# Tuning a helical minibinder against an archaeal phosphatase domain

The starting design was a 67-residue minibinder, with two helices joined by a short loop. Its target was a phosphotyrosine protein phosphatase I domain-containing protein from a Candidatus Woesearchaeota archaeon.

Target sequence: MQYIEFVCTANQGRSQPAALMGQRHLQELELEDSYNTRSSGSHVDDIVAGNLSDGWKRSIVKQAYDRGDVYTQSDEAAVLQALGNGHGIDFLFERACSQFEDEEHQIRNRMLVANGYALSHLRNRPEQMVPDETVVAVFCMTPRNFERVKDIYIPTTGPVVRNVPVIAVLGHYALDDPTTDIPDAFGSGHEIYEAAFNLLMDYVPKAIDRLRKEGRLQ

Starting binder: MTEEEKRKEIKKLRKKVKLYKEAIKAFRKDLRSGLITEEDAERLVKAFQEKLNKAVKEIKELVKELQ

Here is the predicted structure of the unmutated complex.
């Protein structure tokens, strides 16, 4: 059994749906006896350990503050202090992430059900992407995911696997277009997530079809 | 369609029947787990039962043609 792997940052909102979409497409192509899909995150270990940049934490807290529905008026002084000098930012960041994750999961689950996917196929625990000899392709949601995956498979000491898979940004590979990205809808609401979900529905089959056309699937 | 092509098509359709049955079980499990509503479960089970019935009908027709 060989694998096509889909990778986003946290292995929740984009890469798990992408793997389900890819599995369905492999079944339609009658390739499911030889190939399967799976998903992981490029930064899951960093998120679990709390090893995140101050810039990213500030970006999330600022996004939550600008929305106006995460923090209360009594929080405003603490938020502005955290954005200015970092004091207390971890607590505010964790509150924003918790709300954004719940919102994203709710929208994700609704879109999956609407498109005929069972929610019991989702994993509760995200998984860190690791190198694997059985993977023939890794499709990353963003260029940032791509650079991290490339560093994991091909560190400065050389490749960690004998056969390096195809590693690509999903939209770039699906469209043969280096400028097309899937938006990160984290904290951005239903409309942006729905657009990202629909792009996955389009790009995942195209990326698999291209792998087949290029002789990467037997 | 040759006899060999019909046998290959039957094998393909039997795989689809298995997949549709598994999907129906998963939707019913989602309902029991409180993950989806009764309305969504009814819609999804009905849609996949229709796919299942169509595939079974096609299998029966091809099997009859091989006899």
């Amino acid at each position: 059994m060989q694998y096509i792997e889909f990778v986003c940052t946290a292995n929740q909102g984009r890469s798990q749906p992408a793997a389900l979409m890819g599995q369905r497409h492999l079944q339609e192509l009658e390739l499911e006896d030889s190939y399967n899909t799976r998903s992981s995150g490029s930064h899951v270990d960093d998120i679990v350990a709390g090893n995140l940049s101050d810039g990213w934490k500030r970006s999330i807290v600022k996004q939550a503050y600008d929305r106006g529905d995460v923090y209360t008026q009594s929080d405003e002084a603490a938020v502005l202090q955290a954005l200015g000098n970092g004091h207390g930012i971890d607590f505010l960041f964790e509150r924003a992430c918790s709300q954004f994750e719940d919102e994203e999961h709710q929208i994700r689950n609704r879109m999956l059900v609407a498109n005929g996917y069972a929610l019991s196929h989702l994993r509760n625990r995200p998984e860190q992407m690791v190198p694997d000899e059985t993977v023939v392709a890794v499709f990353c949601m963003t260029p940032r995911n791509f650079e991290r995956v490339k560093d994991i498979y091909i560190p400065t000491t050389g490749p960690v696997v004998r056969n390096v898979p195809v590693i690509a940004v999903l939209g770039h590979y699906a469209l043969d277009d280096p400028t097309t990205d899937i938006p990160d809808a984290f904290g951005s609401g239903h409309e942006i997530y729905e657009a990202a979900f629909n792009l996955l529905m389009d790009y995942v089959p195209k990326a698999i079809d291209r792998l087949r056309k290029e002789g990467r699937l037997q | 369609m040759t006899e060999e092509e019909k046998r290959k098509e039957i094998k393909k359709l039997r795989k689809k029947v298995k997949l549709y049955k598994e999907a129906i079980k998963a939707f019913r499990k989602d309902l029991r787990s409180g993950l989806i509503t009764e309305e969504d479960a009814e819609r999804l089970v009905k849609a996949f039962q229709e796919k299942l019935n169509k595939a079974v009908k096609e299998i029966k027709e091809l099997v009859k043609e091989l006899q």

Nothing was measured at the bench, so every structure and outcome here is a computed prediction.

The binder lay across two patches. At one, Lys12 and Lys15 of its first helix formed salt bridges with target Glu30 and Asp33, and its Leu19 rested on target Gln27. At the other, binder Phe27, Asp30, Leu35, Ile36, Asp40 and Arg43 gathered around the target stretch from Val113 to Ser120.

Each design added one mutation to the parent sequence, meaning the best binder up to that point.

## 1. D30Y

Computed against the parent sequence, D30Y was strongly negative for binding. Binder Asp30, late in the first helix, had packed against target Ala118 and Leu119 and hydrogen-bonded to the backbone of Leu119 and Ser120, as well as to the Ser120 side chain. With tyrosine, the binder could not be placed reliably. A small carboxylate suits backbone NH groups and a serine hydroxyl, and a bulky ring probably could not reproduce that arrangement.

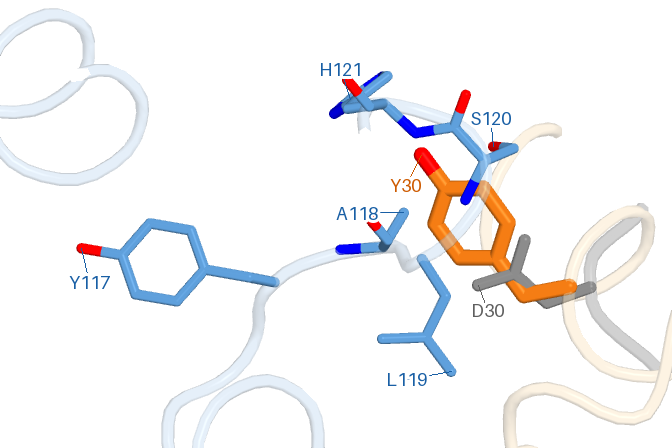
D30Y laid onto the parent's pose near target Tyr117 to His121, with the old side chain gray, the new one orange and target residues blue. Dashes in these pictures mark polar contacts in a single prediction; the description keeps to bonds found in a majority of the models.

## 2. L44A

Next to the parent sequence, the L44A variant was predicted to bind far worse. Leu44, in the binder's second helix, had only grazed target Val113 and Gly116, yet the alanine version had no dependable docking position. Such light contacts hardly explain the loss. The leucine may have supported the packing between the binder's helices, and with it the shape of the binding face.

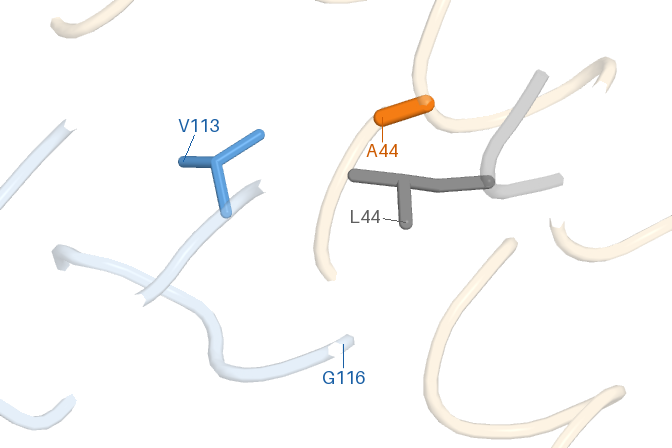
L44A with target Val113 and Gly116.

## 3. K12R

In terms of predicted binding, K12R was neither a gain nor a loss. Lys12, in the binder's first helix, had both packed against target Glu30 and formed a salt bridge with it. Arginine kept only the packing, which suggested that this bridge contributed little.

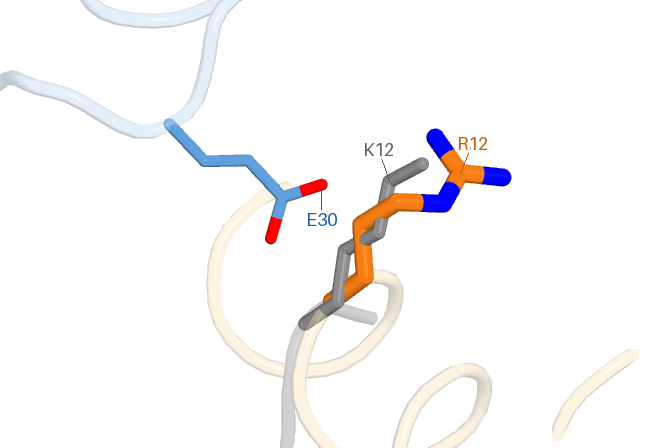
K12R beside target Glu30.

## 4. K29H

With K29H, the binder was modelled to hold the target about as tightly as before. Lysine and histidine both just brushed target Ser120 from this spot in the first helix, so there was apparently little interaction to lose.

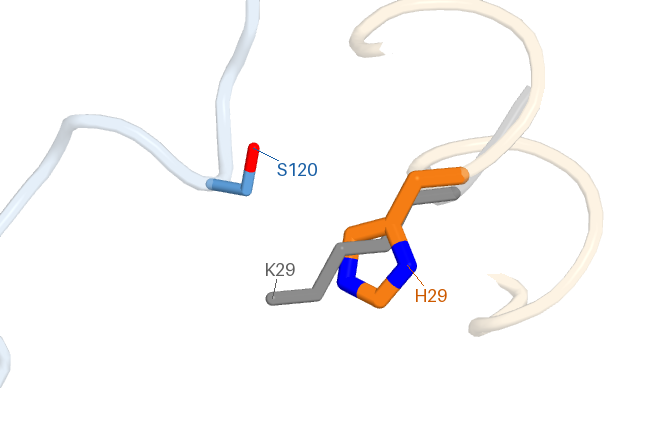
K29H beside target Ser120.

## 5. L19W

The complex bearing L19W was predicted to be tighter than the parent's. Leu19, midway along the binder's first helix, had packed on target Gln27. Tryptophan kept that contact and also reached target Glu32, while binder Lys15 picked up a salt bridge to the same glutamate. The broad indole ring probably helped by covering more of the carbon-rich stems of these polar side chains. L19W was carried forward.

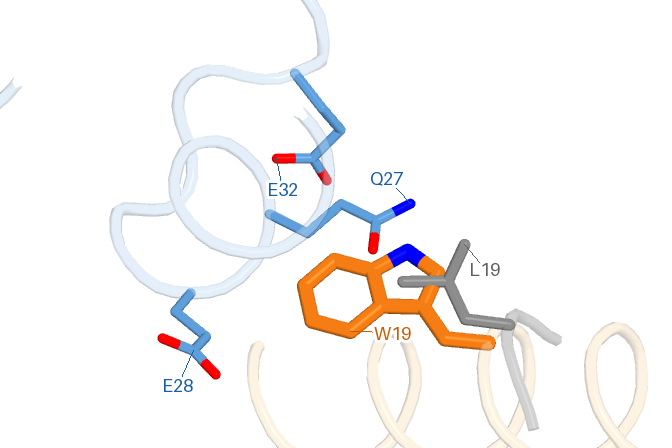
L19W with target Gln27, Glu28 and Glu32.

## 6. E50S

The computed effect of E50S, relative to the new parent sequence, was flat. Neither glutamate nor serine made lasting contact with the target from this position in the second helix, consistent with a site outside the interface.

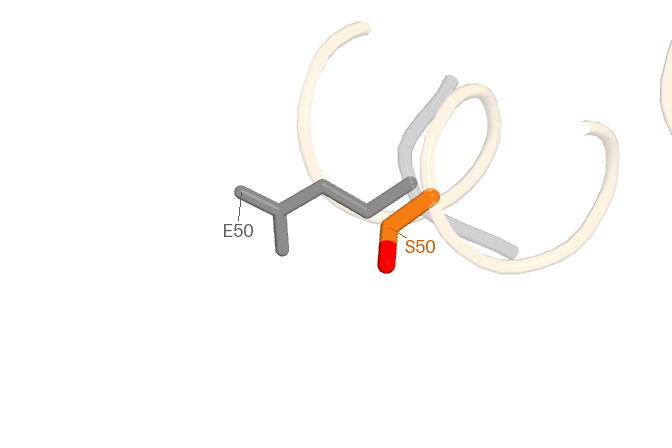
E50S, with no target residue near enough to draw.

## 7. D40E

The D40E variant was predicted to bind about as well as its parent. Asp40, early in the binder's second helix, packed on target Val113, and glutamate did likewise. The extra methylene preserved the charge and found no new partner.

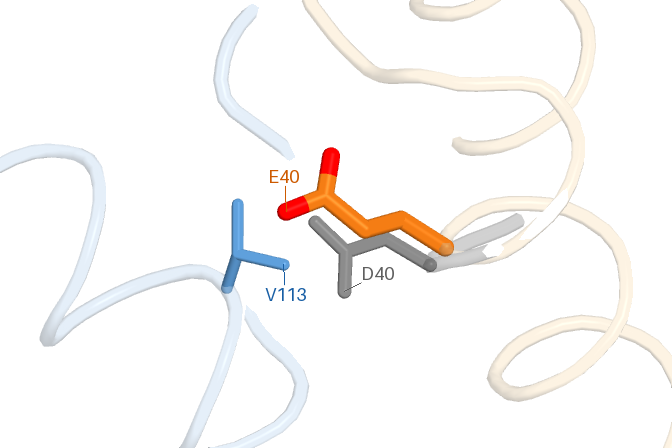
D40E beside target Val113.

## 8. A23M

For predicted binding, A23M was an improvement over the parent sequence. Ala23, in the binder's first helix, had made no persistent target contact, whereas methionine reached target His121. Its long, flexible, nonpolar side chain plausibly filled space that alanine had left open.

Other contacts shifted too. Binder Trp19 gained packing on target Arg24, and binder Ile36 on target Val113, while Trp19 and Lys15 both let go of target Glu32. The benefit may therefore have included a small reseating of the binder. A23M joined L19W in the parent sequence.

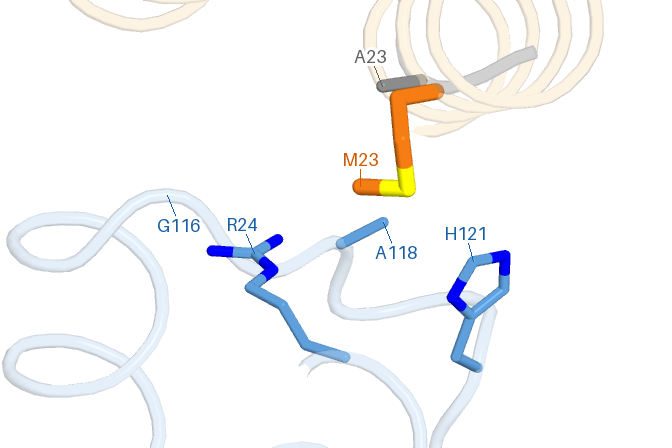
A23M among target Arg24, Gly116, Ala118 and His121.

## 9. D40E

Placed on this updated binder, D40E was expected to bind the target much like the parent. Glutamate again kept the aspartate's packing on target Val113. Binder Ile36, in the loop, lost its contact with target Leu119, at no evident cost.

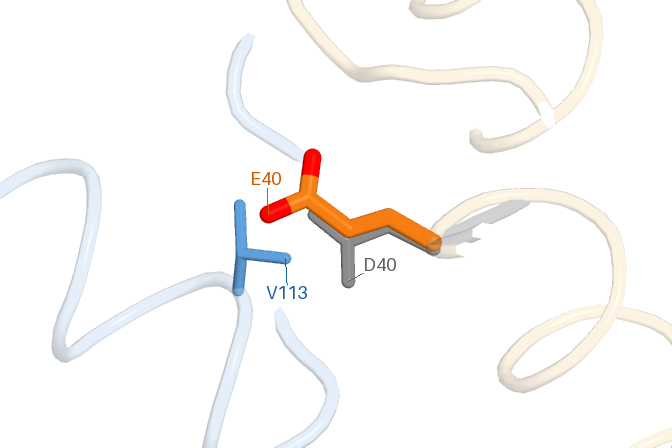
D40E next to target Val113.

## 10. E9R

The modelled complex with E9R was essentially no tighter or looser than the parent's. Glu9, early in the binder's first helix, had no regular partner on the target, while arginine formed a salt bridge with target Glu30. The charges matched, but ion pairs at an interface edge compete with water, which may be why this one added nothing clear.

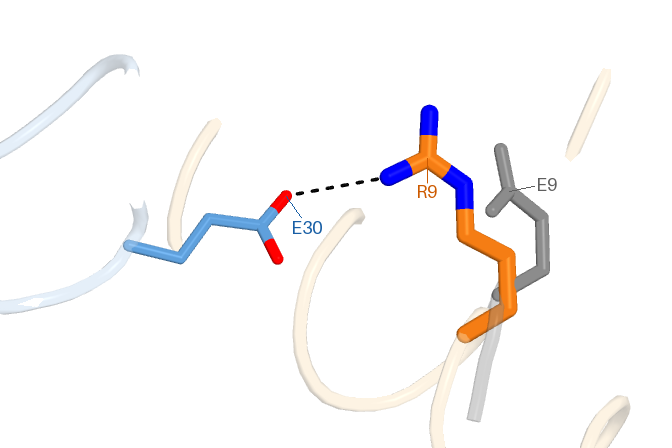
E9R beside target Glu30.

## 11. A26L

Computed against the parent sequence, A26L was negative for binding. Ala26, in the binder's first helix, had lightly touched target Ala118, Ser120 and His121. Leucine packed more fully on Ala118 and His121, but its neighbours lost out: binder Met23 came off target His121, Phe27 off Tyr117, and Lys29 off Ser120. The larger side chain seemed to act as a wedge where the helix needed to sit close.

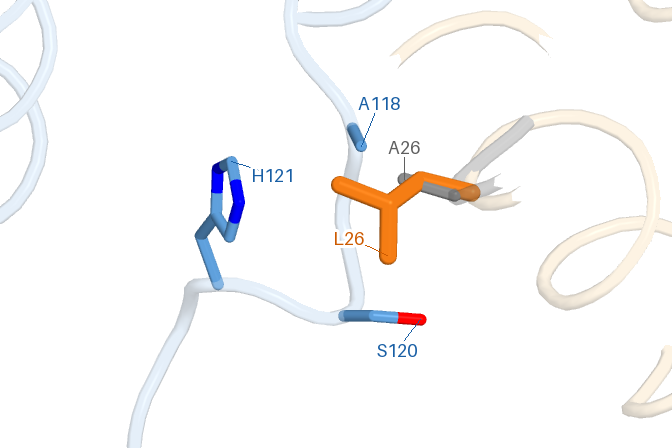
A26L with target Ala118, Ser120 and His121.

## 12. D30L

Compared with its parent, the D30L variant was predicted to bind much worse, and no trustworthy pose emerged. Leucine is shaped somewhat like aspartate, but its side chain cannot make the hydrogen bonds that binder Asp30 formed with target Leu119 and Ser120. Taken with D30Y, this pointed to the loss of that polar anchor, beyond any problem of bulk.

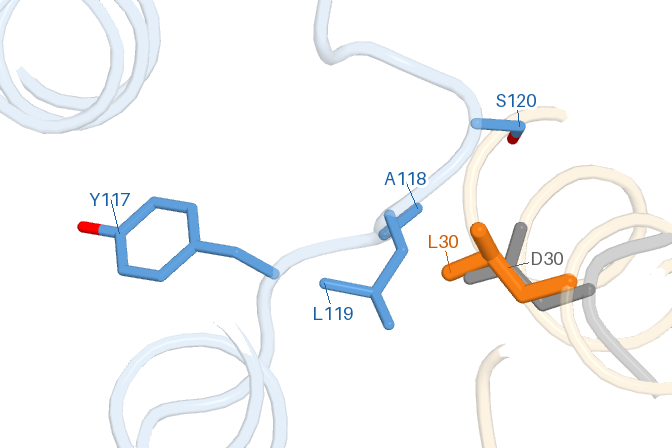
D30L laid onto the parent's pose near target Tyr117, Ala118, Leu119 and Ser120.

## 13. K12H

As far as predicted binding went, K12H was level with the parent sequence. Histidine kept binder Lys12's packing on target Glu30 and replaced the salt bridge with a hydrogen bond. As with K12R, the exact form of the interaction appeared to matter little.

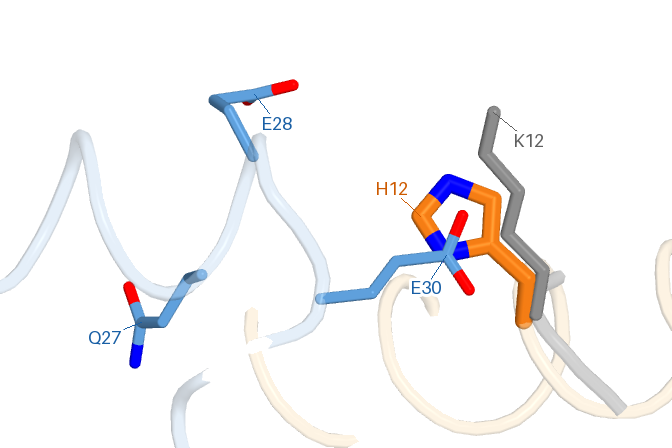
K12H with target Gln27, Glu28 and Glu30.

## 14. A47M

With A47M, the binder was computed to grip the target about as firmly as before. Neither alanine nor methionine settled against the target from this part of the second helix. Unlike at binder position 23, the added length found no surface to cover.

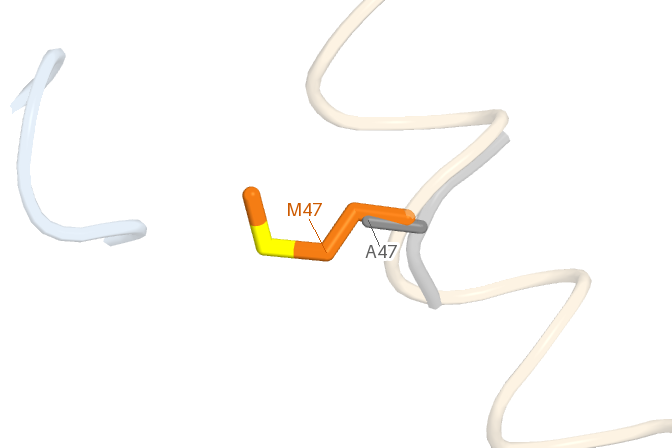
A47M, with no target residue close enough to show.

## 15. F48Q

The complex bearing F48Q was predicted to be about as tight as the parent's. Phe48, in the binder's second helix, had skimmed target Arg24 and Gly116, and glutamine lost even that. Those glancing aromatic contacts were apparently dispensable.

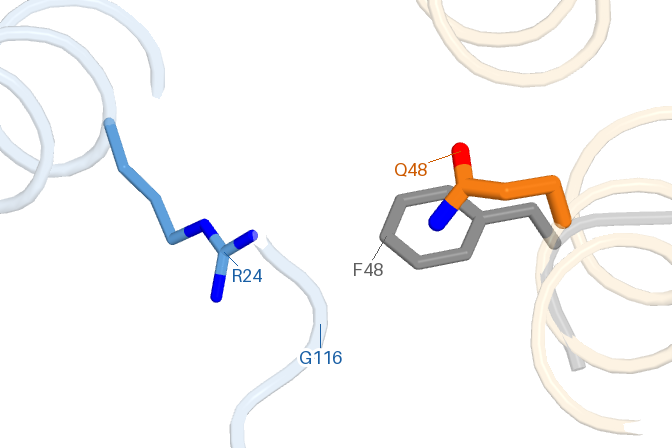
F48Q with target Arg24 and Gly116.

## 16. K15R

The computed effect of K15R on binding was flat. Binder Lys15, in the first helix, had a salt bridge with target Asp33, and arginine's wider guanidinium group bridged both Glu32 and Asp33. As with E9R, another ion pair on this acidic patch brought no clear benefit.

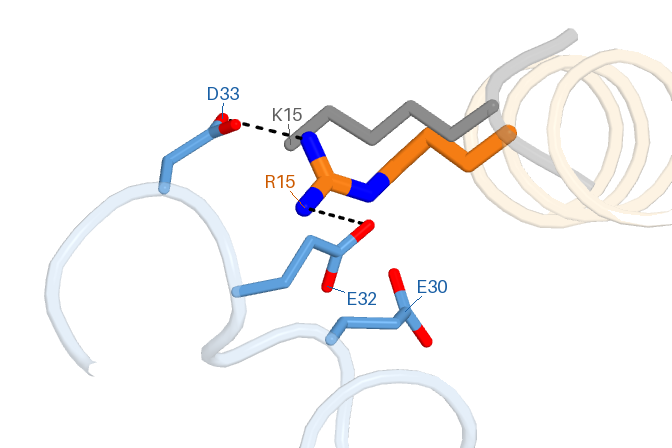
K15R with target Glu30, Glu32 and Asp33.

## The best design

The best design carried L19W and A23M. It had a confidently modelled interface and was predicted to bind far better than the starting design.

Final binder: MTEEEKRKEIKKLRKKVKWYKEMIKAFRKDLRSGLITEEDAERLVKAFQEKLNKAVKEIKELVKELQ

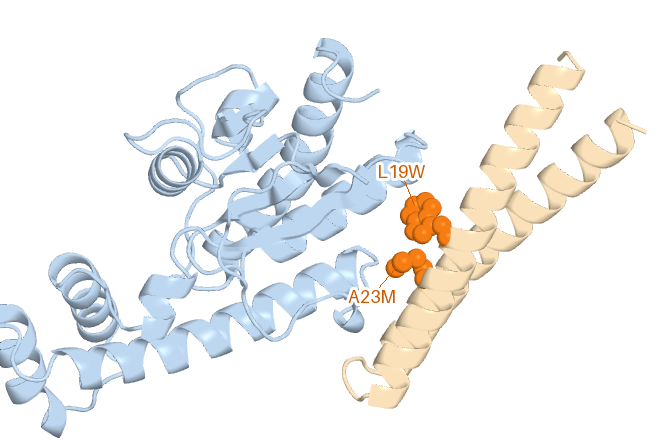
The whole final complex, with the target pale blue, the binder pale orange and the side chains that differ from the start as orange spheres.

## What this target wants from a binder

The predictions favored a small polar anchor surrounded by close packing. Binder Asp30 supplied the hydrogen bonds to target Leu119 and Ser120, and neither hydrophobic replacement was tolerated. Around it, binder Phe27 covered target Gly116 to Ala118, Leu35 and Ile36 met Leu119, and Arg43 hydrogen-bonded to the Val113 backbone, though these four were never mutated.

Larger side chains were favored at two places along the first helix: tryptophan at 19, which ended up packed on target Arg24 and Gln27 with a hydrogen bond to Gln27, and methionine at 23, against target His121. The models argued against enlarging binder Ala26 to leucine, or trimming Leu44 to alanine despite its slight contact with the target.

Binder positions 9, 12, 15, 29, 40, 47, 48 and 50 tolerated the substitutions tried. Extra salt bridges to the target's acidic patch gave no predicted gain on their own, so the models favored keeping the aspartate anchor and filling open space without crowding nearby contacts.